A tryptophan in a loop near the N-terminus marked the site on the target, a bacterial protein containing a putative restriction endonuclease domain. Beside it lay a tyrosine and a short helix bearing lysine, leucine and valine. The binder was a 64-residue miniprotein.

Target sequence: MEAVQTYRWTREAFEKLAEVGLVDPDARLELIDGEILQKMSPQSSRHAAAIRRIEETLRRFFPLDRYDVRVQLPLALGPYSEPEPDVAVVEGTIDDYVEAHPSTAVLVVEVADASLQFDRTRKAALYARAGIPDYWIVNLLDGVLEVYRRPENDTYQQRMVLAPHEQIAPLAQPGASLEVARLFPESRA

Starting binder: MDIEERVSDDGNIVTLIFPEENLDDALEIAAEHKRRRASQKTTLSLYYIIRDGKTKLALTLRFR

Folding the sequences together gives this model.
């Protein structure tokens, strides 16, 4: 028996695999372009604190009657991908997603330390291909916010790098004003 | 039913061979094999193969 190539996992098959108990229930898995990848665990305390700060900040900008601010929960991004971004803001309420994961988001945020290169390459290409209009990398290594906008095919046509004293607003809430320093645990000195 | 099952001589490798449309059924069968061996570590692979001139899937469970 001769193998020709590995199976490119569909999202449907990936979900079935989990449903029938063929994966460790404690494994933190993502499906990225047909590859099943395991997230590193456990998270560092700085990574977790950054997620908490982002969640708090975005819940102030995105009211619960119109948006669901999701933390480390799946997005169903096409037939071959189901990432678990650190934070995602989706339109609708919690109850809109009881039967299926969201298939898009108005904002996706990844908190990056060891994962920085993956977040800038594989994840950025995935989110751009999915048409995610606003993608943020909270770069814990360099202490900056990277903002990616205007997705076209596999790339974002606009990239900004913001220092802690600079301001930004989510595309979906242009009247908001966020000081980048607020997202970083160390920058509050 | 189009799911062929093969078990290695030592019983620690189970391979299911099937047309792609039977993937859901094959995953259910594989899950049953895993449940019977709940204390063993399990690794899983899924490959396209050529069998009798046709493309099929081979799902392999390895128990340790």
């Amino acid at each position: 028996m001769e193998a020709v190539q590995t199976y490119r996992w569909t999202r449907e098959a990936f979900e079935k695999l989990a449903e029938v108990g063929l994966v460790d229930p404690d494994a933190r898995l993502e499906l990225i372009d047909g590859e099943i990848l395991q997230k590193m665990s456990p998270q560092s305390s700085r990574h977790a604190a950054a997620i908490r700060r982002i969640e708090e900040t975005l819940r102030r900008f995105f009211p619960l009657d119109r948006y669901d601010v999701r933390v480390q929960l799946p997005l169903a991004l096409g037939p071959y991908s189901e990432p678990e971004p650190d934070v995602a803001v989706v339109e609708g309420t919690i109850d809109d997603y009881v039967e299926a994961h969201p298939s898009t988001a108005v904002l996706v945020v990844e908190v990056a330390d060891a994962s920085l290169q993956f977040d800038r390459t594989r994840k950025a290409a995935l989110y751009a291909r999915a048409g995610i209009p606003d993608y943020w990398i909270v770069n814990l290594l360099d202490g900056v916010l990277e903002v990616y906008r205007r997705p076209e095919n596999d790339t974002y046509q606009q990239r900004m790098v913001l220092a802690p004293h600079e301001q930004i607003a989510p595309l979906a809430q242009p009247g908001a004003s966020l000081e980048v320093a607020r997202l970083f645990p160390e920058s509050r000195a | 039913m189009d799911i062929e099952e093969r078990v290695s001589d030592d019983g620690n490798i189970v391979t299911l061979i099937f047309p792609e449309e039977n993937l859901d059924d094959a995953l259910e069968i594989a899950a049953e094999h895993k449940r019977r061996r709940a204390s063993q570590k399990t690794t899983l692979s899924l490959y396209y193969i050529i069998r009798d001139g046709k493309t099929k899937l081979a799902l392999t469970l390895r128990f340790r």

All structures, and the effect of every change, were computed rather than measured. Each mutant was made from and compared with the template, the best design up to that point. Changed residues always belong to the binder.

## Mutant 1

With Y47->T, Y48->E, L57->M and A58->V, the binder was predicted to bind more weakly. Positions 47 and 48 lay in its third strand, which paired with the target's N-terminal segment. T47 gained target V4 but lost A3 and T6, while E48 kept the backbone hydrogen bond to Q5 and lost that to V4. M57 still met target Y7, and V58 made no steady contact. Looser strand pairing may have been responsible.

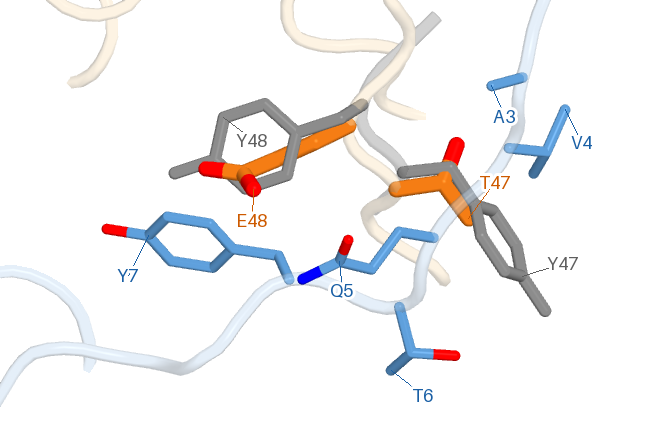
Y48->E and Y47->T beside target residues A3 to Y7, with old side chains gray, new ones orange and target residues blue. The close-ups each come from a single predicted structure, whose polar contacts are dashed; the discussion ignores those that don't recur across predictions.

## Mutant 2

Combining I17->V, L23->F, L44->Q and A58->K weakened predicted binding. L44 had rested against target W9 and L22, whereas Q44 reached only L17, and a polar amide probably suited this greasy patch poorly. In the binder's helix, F23 moved from target Y7 to A13. Neither V17 nor K58 held on to target M1.

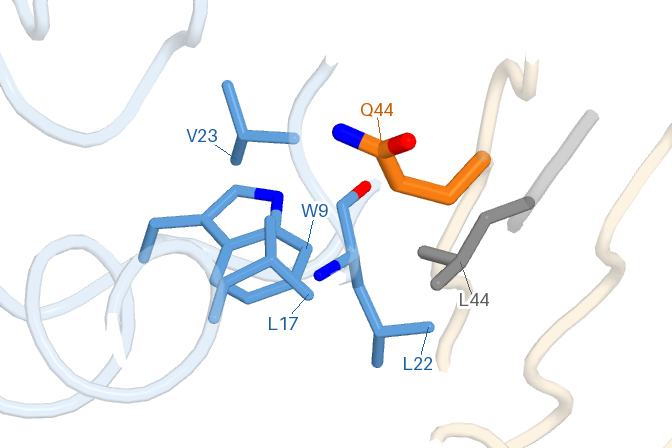
L44->Q with target W9, L17, L22 and V23.

## Mutant 3

L61->M left predicted binding about the same, and the template was retained. L61, in the fourth strand, had only grazed target L22, and methionine made no steady contact. Binder K34 also lost its hydrogen bond to the target G21 backbone, apparently at little cost.

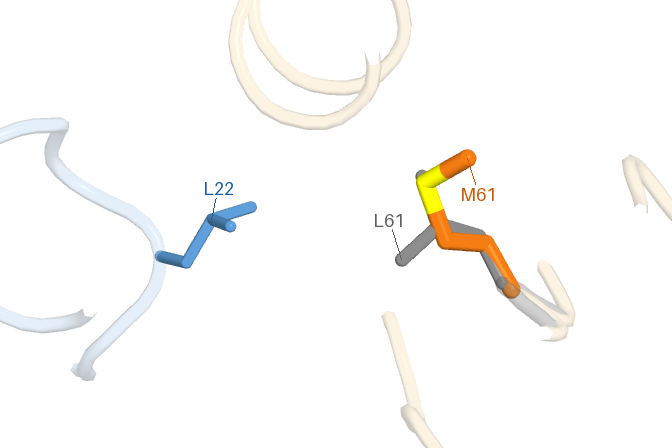
L61->M near target L22.

## Mutant 4

The mutant carrying D24->M, L27->F, K34->R and L57->F was predicted to bind far more weakly. In the template, helix residues D24 and L27 had met target K16, L27 and K34 had met L22, and L57 had touched Y7. The mutant could not be placed reliably on the target, so there were no new contacts to explain the loss.

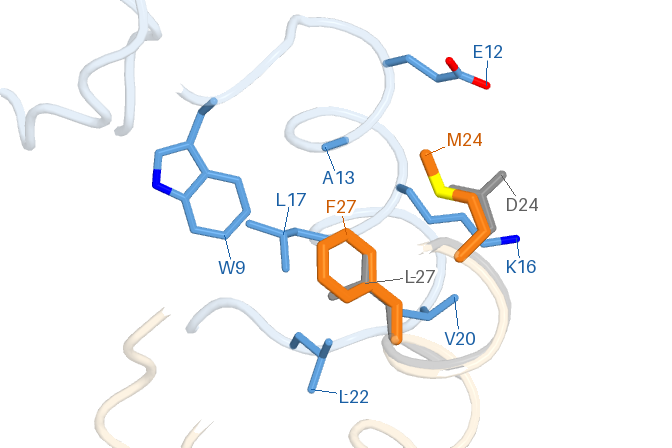
L27->F and D24->M with target W9, E12, A13, K16, L17, V20 and L22.

## Mutant 5

L46->F alone gave a binder predicted to bind more weakly. Like leucine, this third-strand phenylalanine formed a backbone hydrogen bond with target Y7 and lay against Y7 and W9. However, binder L23 lost target Y7, and K34 lost its bond to G21. The larger ring may have pushed the binder's helix out of place.

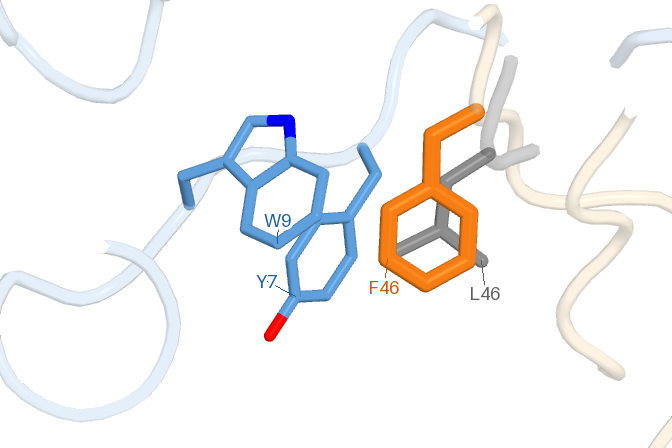
L46->F beside target Y7 and W9.

## Mutant 6

Predicted binding fell sharply with L44->A. Alanine gave up the leucine's contacts with target W9 and L22 and merely brushed L17. The binder's helix also lost contacts with target K16, V20 and L22. This isolated change suggested that position 44 needed enough hydrophobic bulk to anchor the interface.

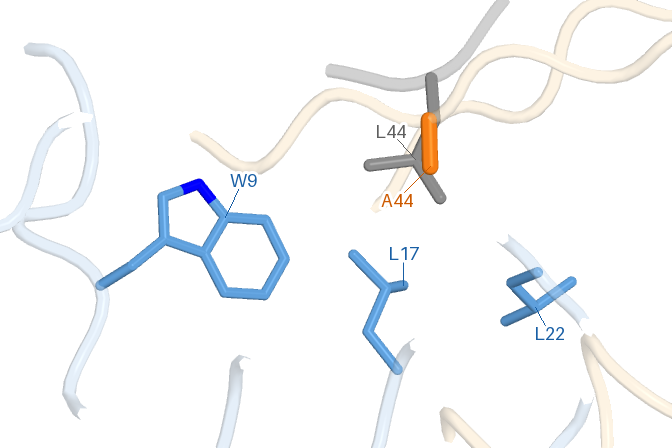
L44->A with target W9, L17 and L22.

## Mutant 7

The L46->A mutant was predicted to bind more tightly and became the template. Alanine preserved the backbone hydrogen bond to target Y7 and the packing against Y7 and W9, while binder L44 gained target L17. Alanine thus outdid leucine, which had outdone phenylalanine. A small side chain probably let the strand settle closer to the two aromatic rings.

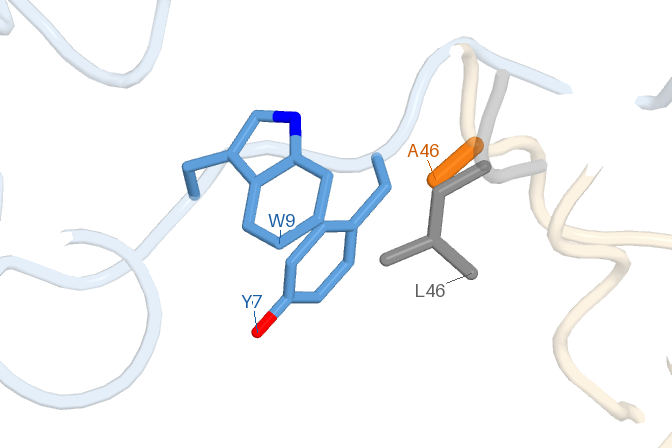
L46->A beside target Y7 and W9.

## Mutant 8

Together, R35->N, Y48->F, I49->L and L59->M made predicted binding much weaker. Y48 had paired with the backbone of target V4 and Q5 and leaned on Y7, and I49 had touched M1. R35 and L59 had lain only lightly against target V20 and W9, respectively. No dependable arrangement of the complex emerged, and the cause remained unclear.

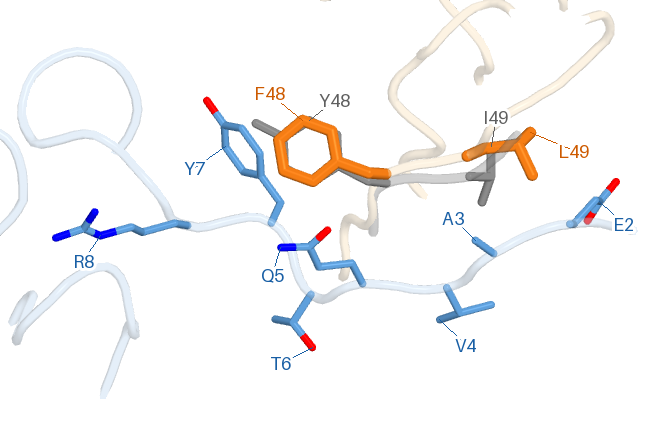
Y48->F and I49->L alongside target residues E2 to R8.

## Mutant 9

N22->Y, A31->G, L44->F and Y47->H yielded a mutant predicted to bind more tightly, and all four changes were carried forward. F44 kept target W9 and L17 and also reached I36, plausibly filling the hydrophobic patch more completely. G31 only skimmed target V20 and L22, where alanine had packed, and nearby K34 gained a salt bridge to target D24 while R35 bonded to the V20 backbone. H47 kept target T6 but lost A3, and loop residue Y22 stayed off the interface. No single change could be credited.

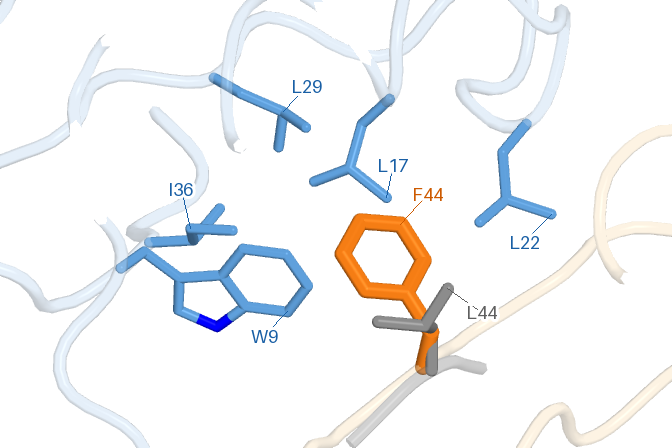
L44->F among target W9, L17, L22, L29 and I36.

## Mutant 10

H47->W made no appreciable difference to predicted binding and was not kept. The indole spread over target A3, Q5 and T6, where histidine had met only T6. Extra coverage of this small-residue, partly polar stretch evidently added little.

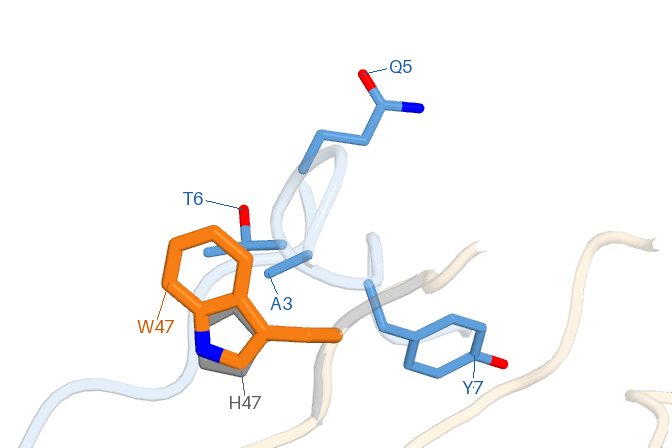
H47->W with target A3, Q5, T6 and Y7.

## Mutant 11

A large drop in predicted binding followed E28->F, G31->Q, R35->L and L61->F. F28 lost the glutamate's salt bridge to target K16 and its packing on V20, and L35 could not replace the arginine's hydrogen bond to the V20 backbone. Q31 bonded to that backbone instead, and F61 added target L17, but these gains did not compensate. Losing the charge pair, or crowding the helix at position 31, may have contributed.

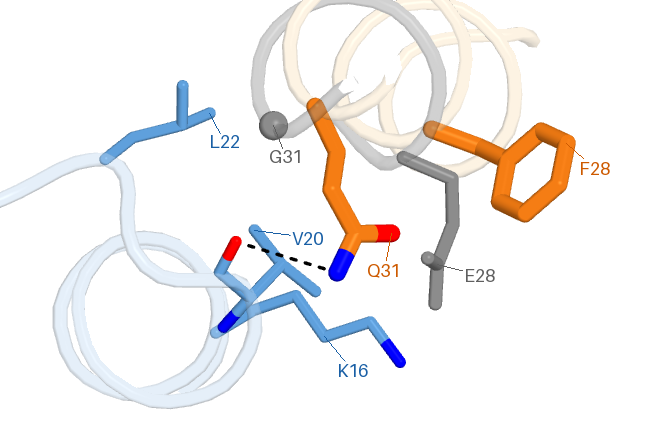
G31->Q and E28->F facing target K16, V20 and L22.

## Mutant 12

The binder with G31->Y, H47->F, Y48->H and I49->L was predicted to bind far more weakly. Y31 pressed against target V20, G21 and L22, while binder L27 lost target W9 and L17, and L23 lost Y7. Along the strand, H48 kept the tyrosine's contacts, F47 added target V4 and Q5, and L49 remained peripheral. The bulky ring at position 31 may have wedged the helices apart.

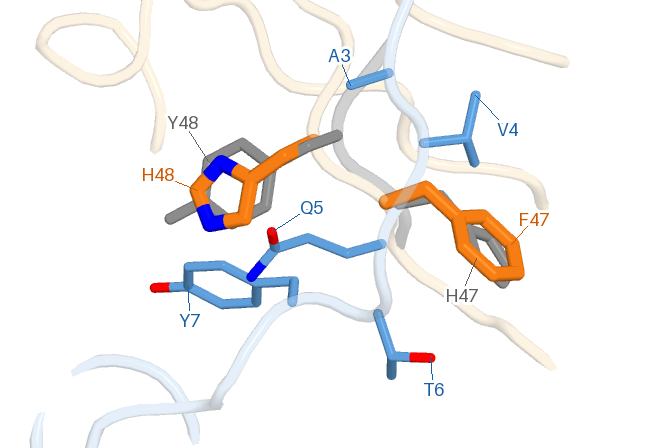
Y48->H and H47->F along target residues A3 to Y7.

## Mutant 13

L27->I, E28->R, R35->E and T42->S also weakened predicted binding greatly. R28 put a positive charge near target K16 in place of a salt bridge, which was probably unfavorable. I27 exchanged target W9 for V20, E35 lost the bond to the V20 backbone, and S42 lost a backbone hydrogen bond to target D24. Salt bridges from binder K34 and K41 to target D24 and D26 disappeared as well.

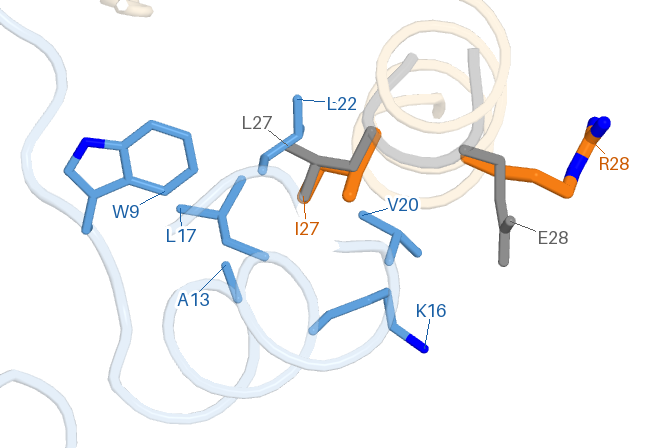
L27->I and E28->R with target W9, A13, K16, L17, V20 and L22.

## Mutant 14

After R51->K, predicted binding was essentially unchanged, and the template stood. Both residues were positively charged, and neither made steady contact with the target from this third-strand position.

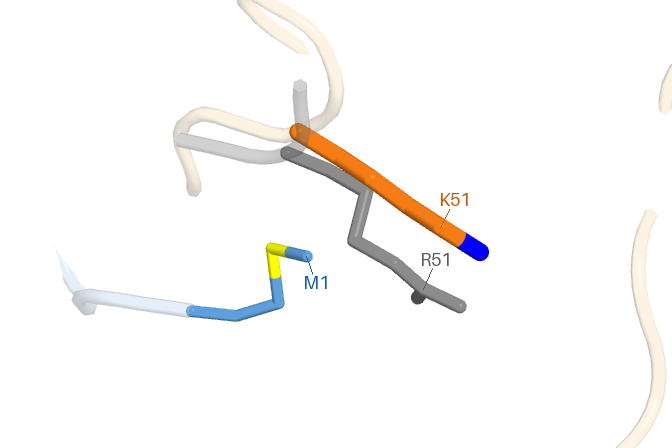
R51->K with target M1.

## Mutant 15

The changes R6->N, K34->H, K41->R and Y48->D produced a mutant predicted to bind more weakly. D48 formed backbone hydrogen bonds with target V4 and Q5 but lacked the tyrosine's packing against Q5 and Y7. H34 traded the salt bridge with target D24 for a bond to the G21 backbone, and R41 lost the bridge to D26. N6 lay away from the interface. Backbone pairing seemed unable to make up for the lost side-chain contacts.

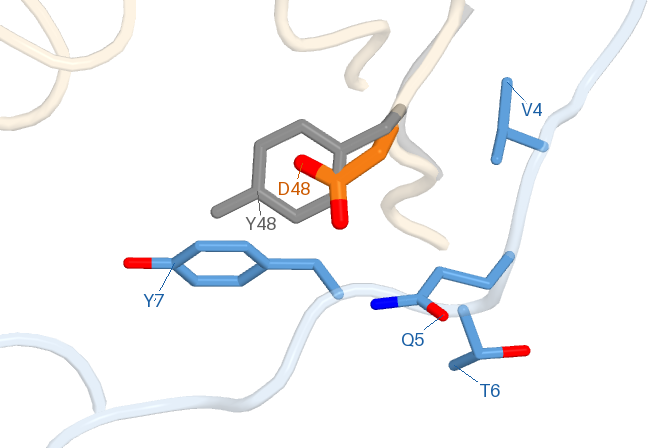
Y48->D beside target V4, Q5, T6 and Y7.

## Mutant 16

With D24->S, E28->D, F44->L and H47->D, predicted binding stayed about level, and none of the changes was adopted. S24 made a hydrogen bond to target K16, and D28 preserved the salt bridge to it, although without the glutamate's packing on K16 and V20. L44 kept target W9 and L17 but lost I36, and D47 shifted from T6 to A3. Gains and losses may have cancelled.

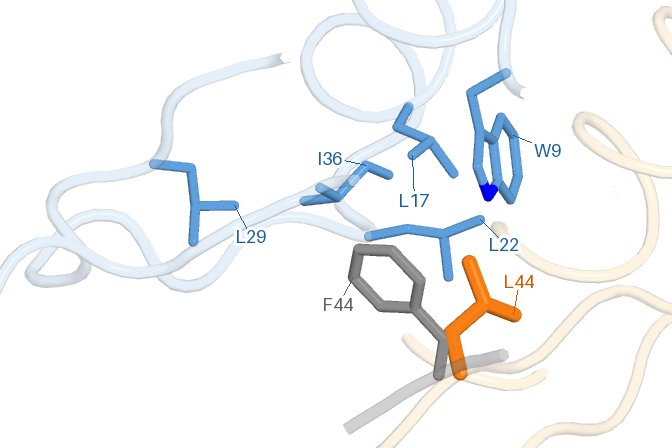
F44->L among target W9, L17, L22, L29 and I36.

## Mutant 17

The mutant bearing D24->S, E28->D, A30->G and T42->V was predicted to bind more tightly and replaced the template. S24 and D28 again held target K16 through a hydrogen bond and a salt bridge. V42 traded a backbone bond to target D24 for hydrophobic packing on L22, which G30 now only brushed. Binder K41 took over the salt bridge to target D24 from K34. The difference from mutant 16 could have come from G30 and V42, from retaining F44 and H47, or from both.

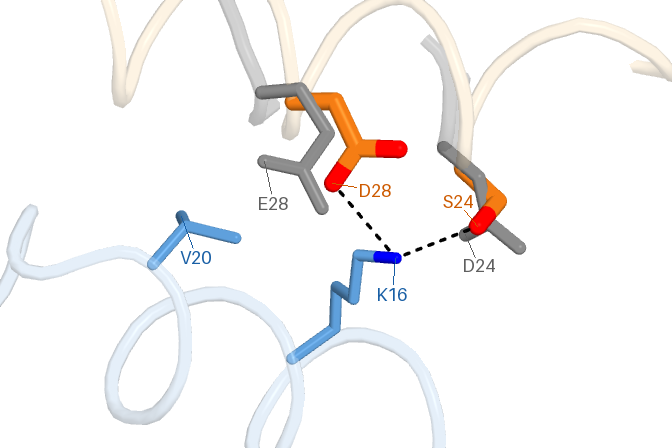
E28->D and D24->S facing target K16 and V20.

## What the predictions favored

Mutant 17 was the best design overall. It had a confidently modelled interface and was predicted to bind far more tightly than the starting binder.

Final binder: MDIEERVSDDGNIVTLIFPEEYLSDALDIGGEHKRRRASQKVTFSAHYIIRDGKTKLALTLRFR

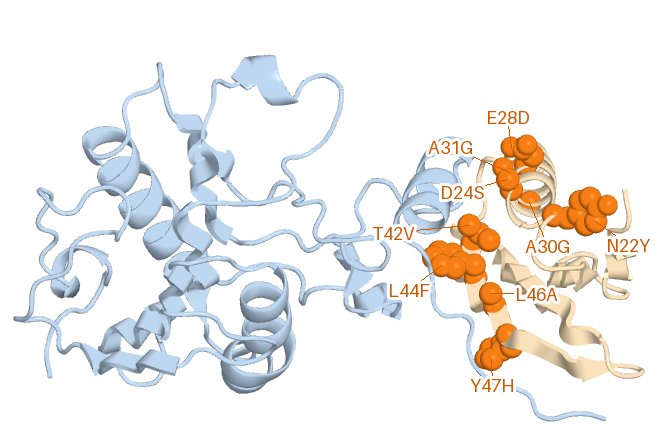
The final complex, with the target pale blue, the binder pale orange and side chains that differ from the start as orange spheres.

The predictions favored a binder strand paired with the target's N-terminal segment, with backbone hydrogen bonds from position 46 to Y7 and from 48 to Q5. The clearest side-chain preferences were for leucine or phenylalanine at 44, against target W9 and L17, and for alanine at 46, beside Y7 and W9. Tyrosine at 48 covered target Y7, and every mutant that replaced it fared worse, though each carried other changes. Position 47 was more tolerant.

On the binder's helix, the favored pattern, drawn from combined changes, was leucine at 23 and 27, a hydrogen-bonding residue at 24 and an acid at 28 facing target K16, and a small residue at 31. V42 and L61 covered target L22, and K41 paired with target D24. The predictions argued against shrinking position 44 or enlarging 46 and, less certainly, against a polar residue at 44, bulk at 31 or loss of the negative charge at 28.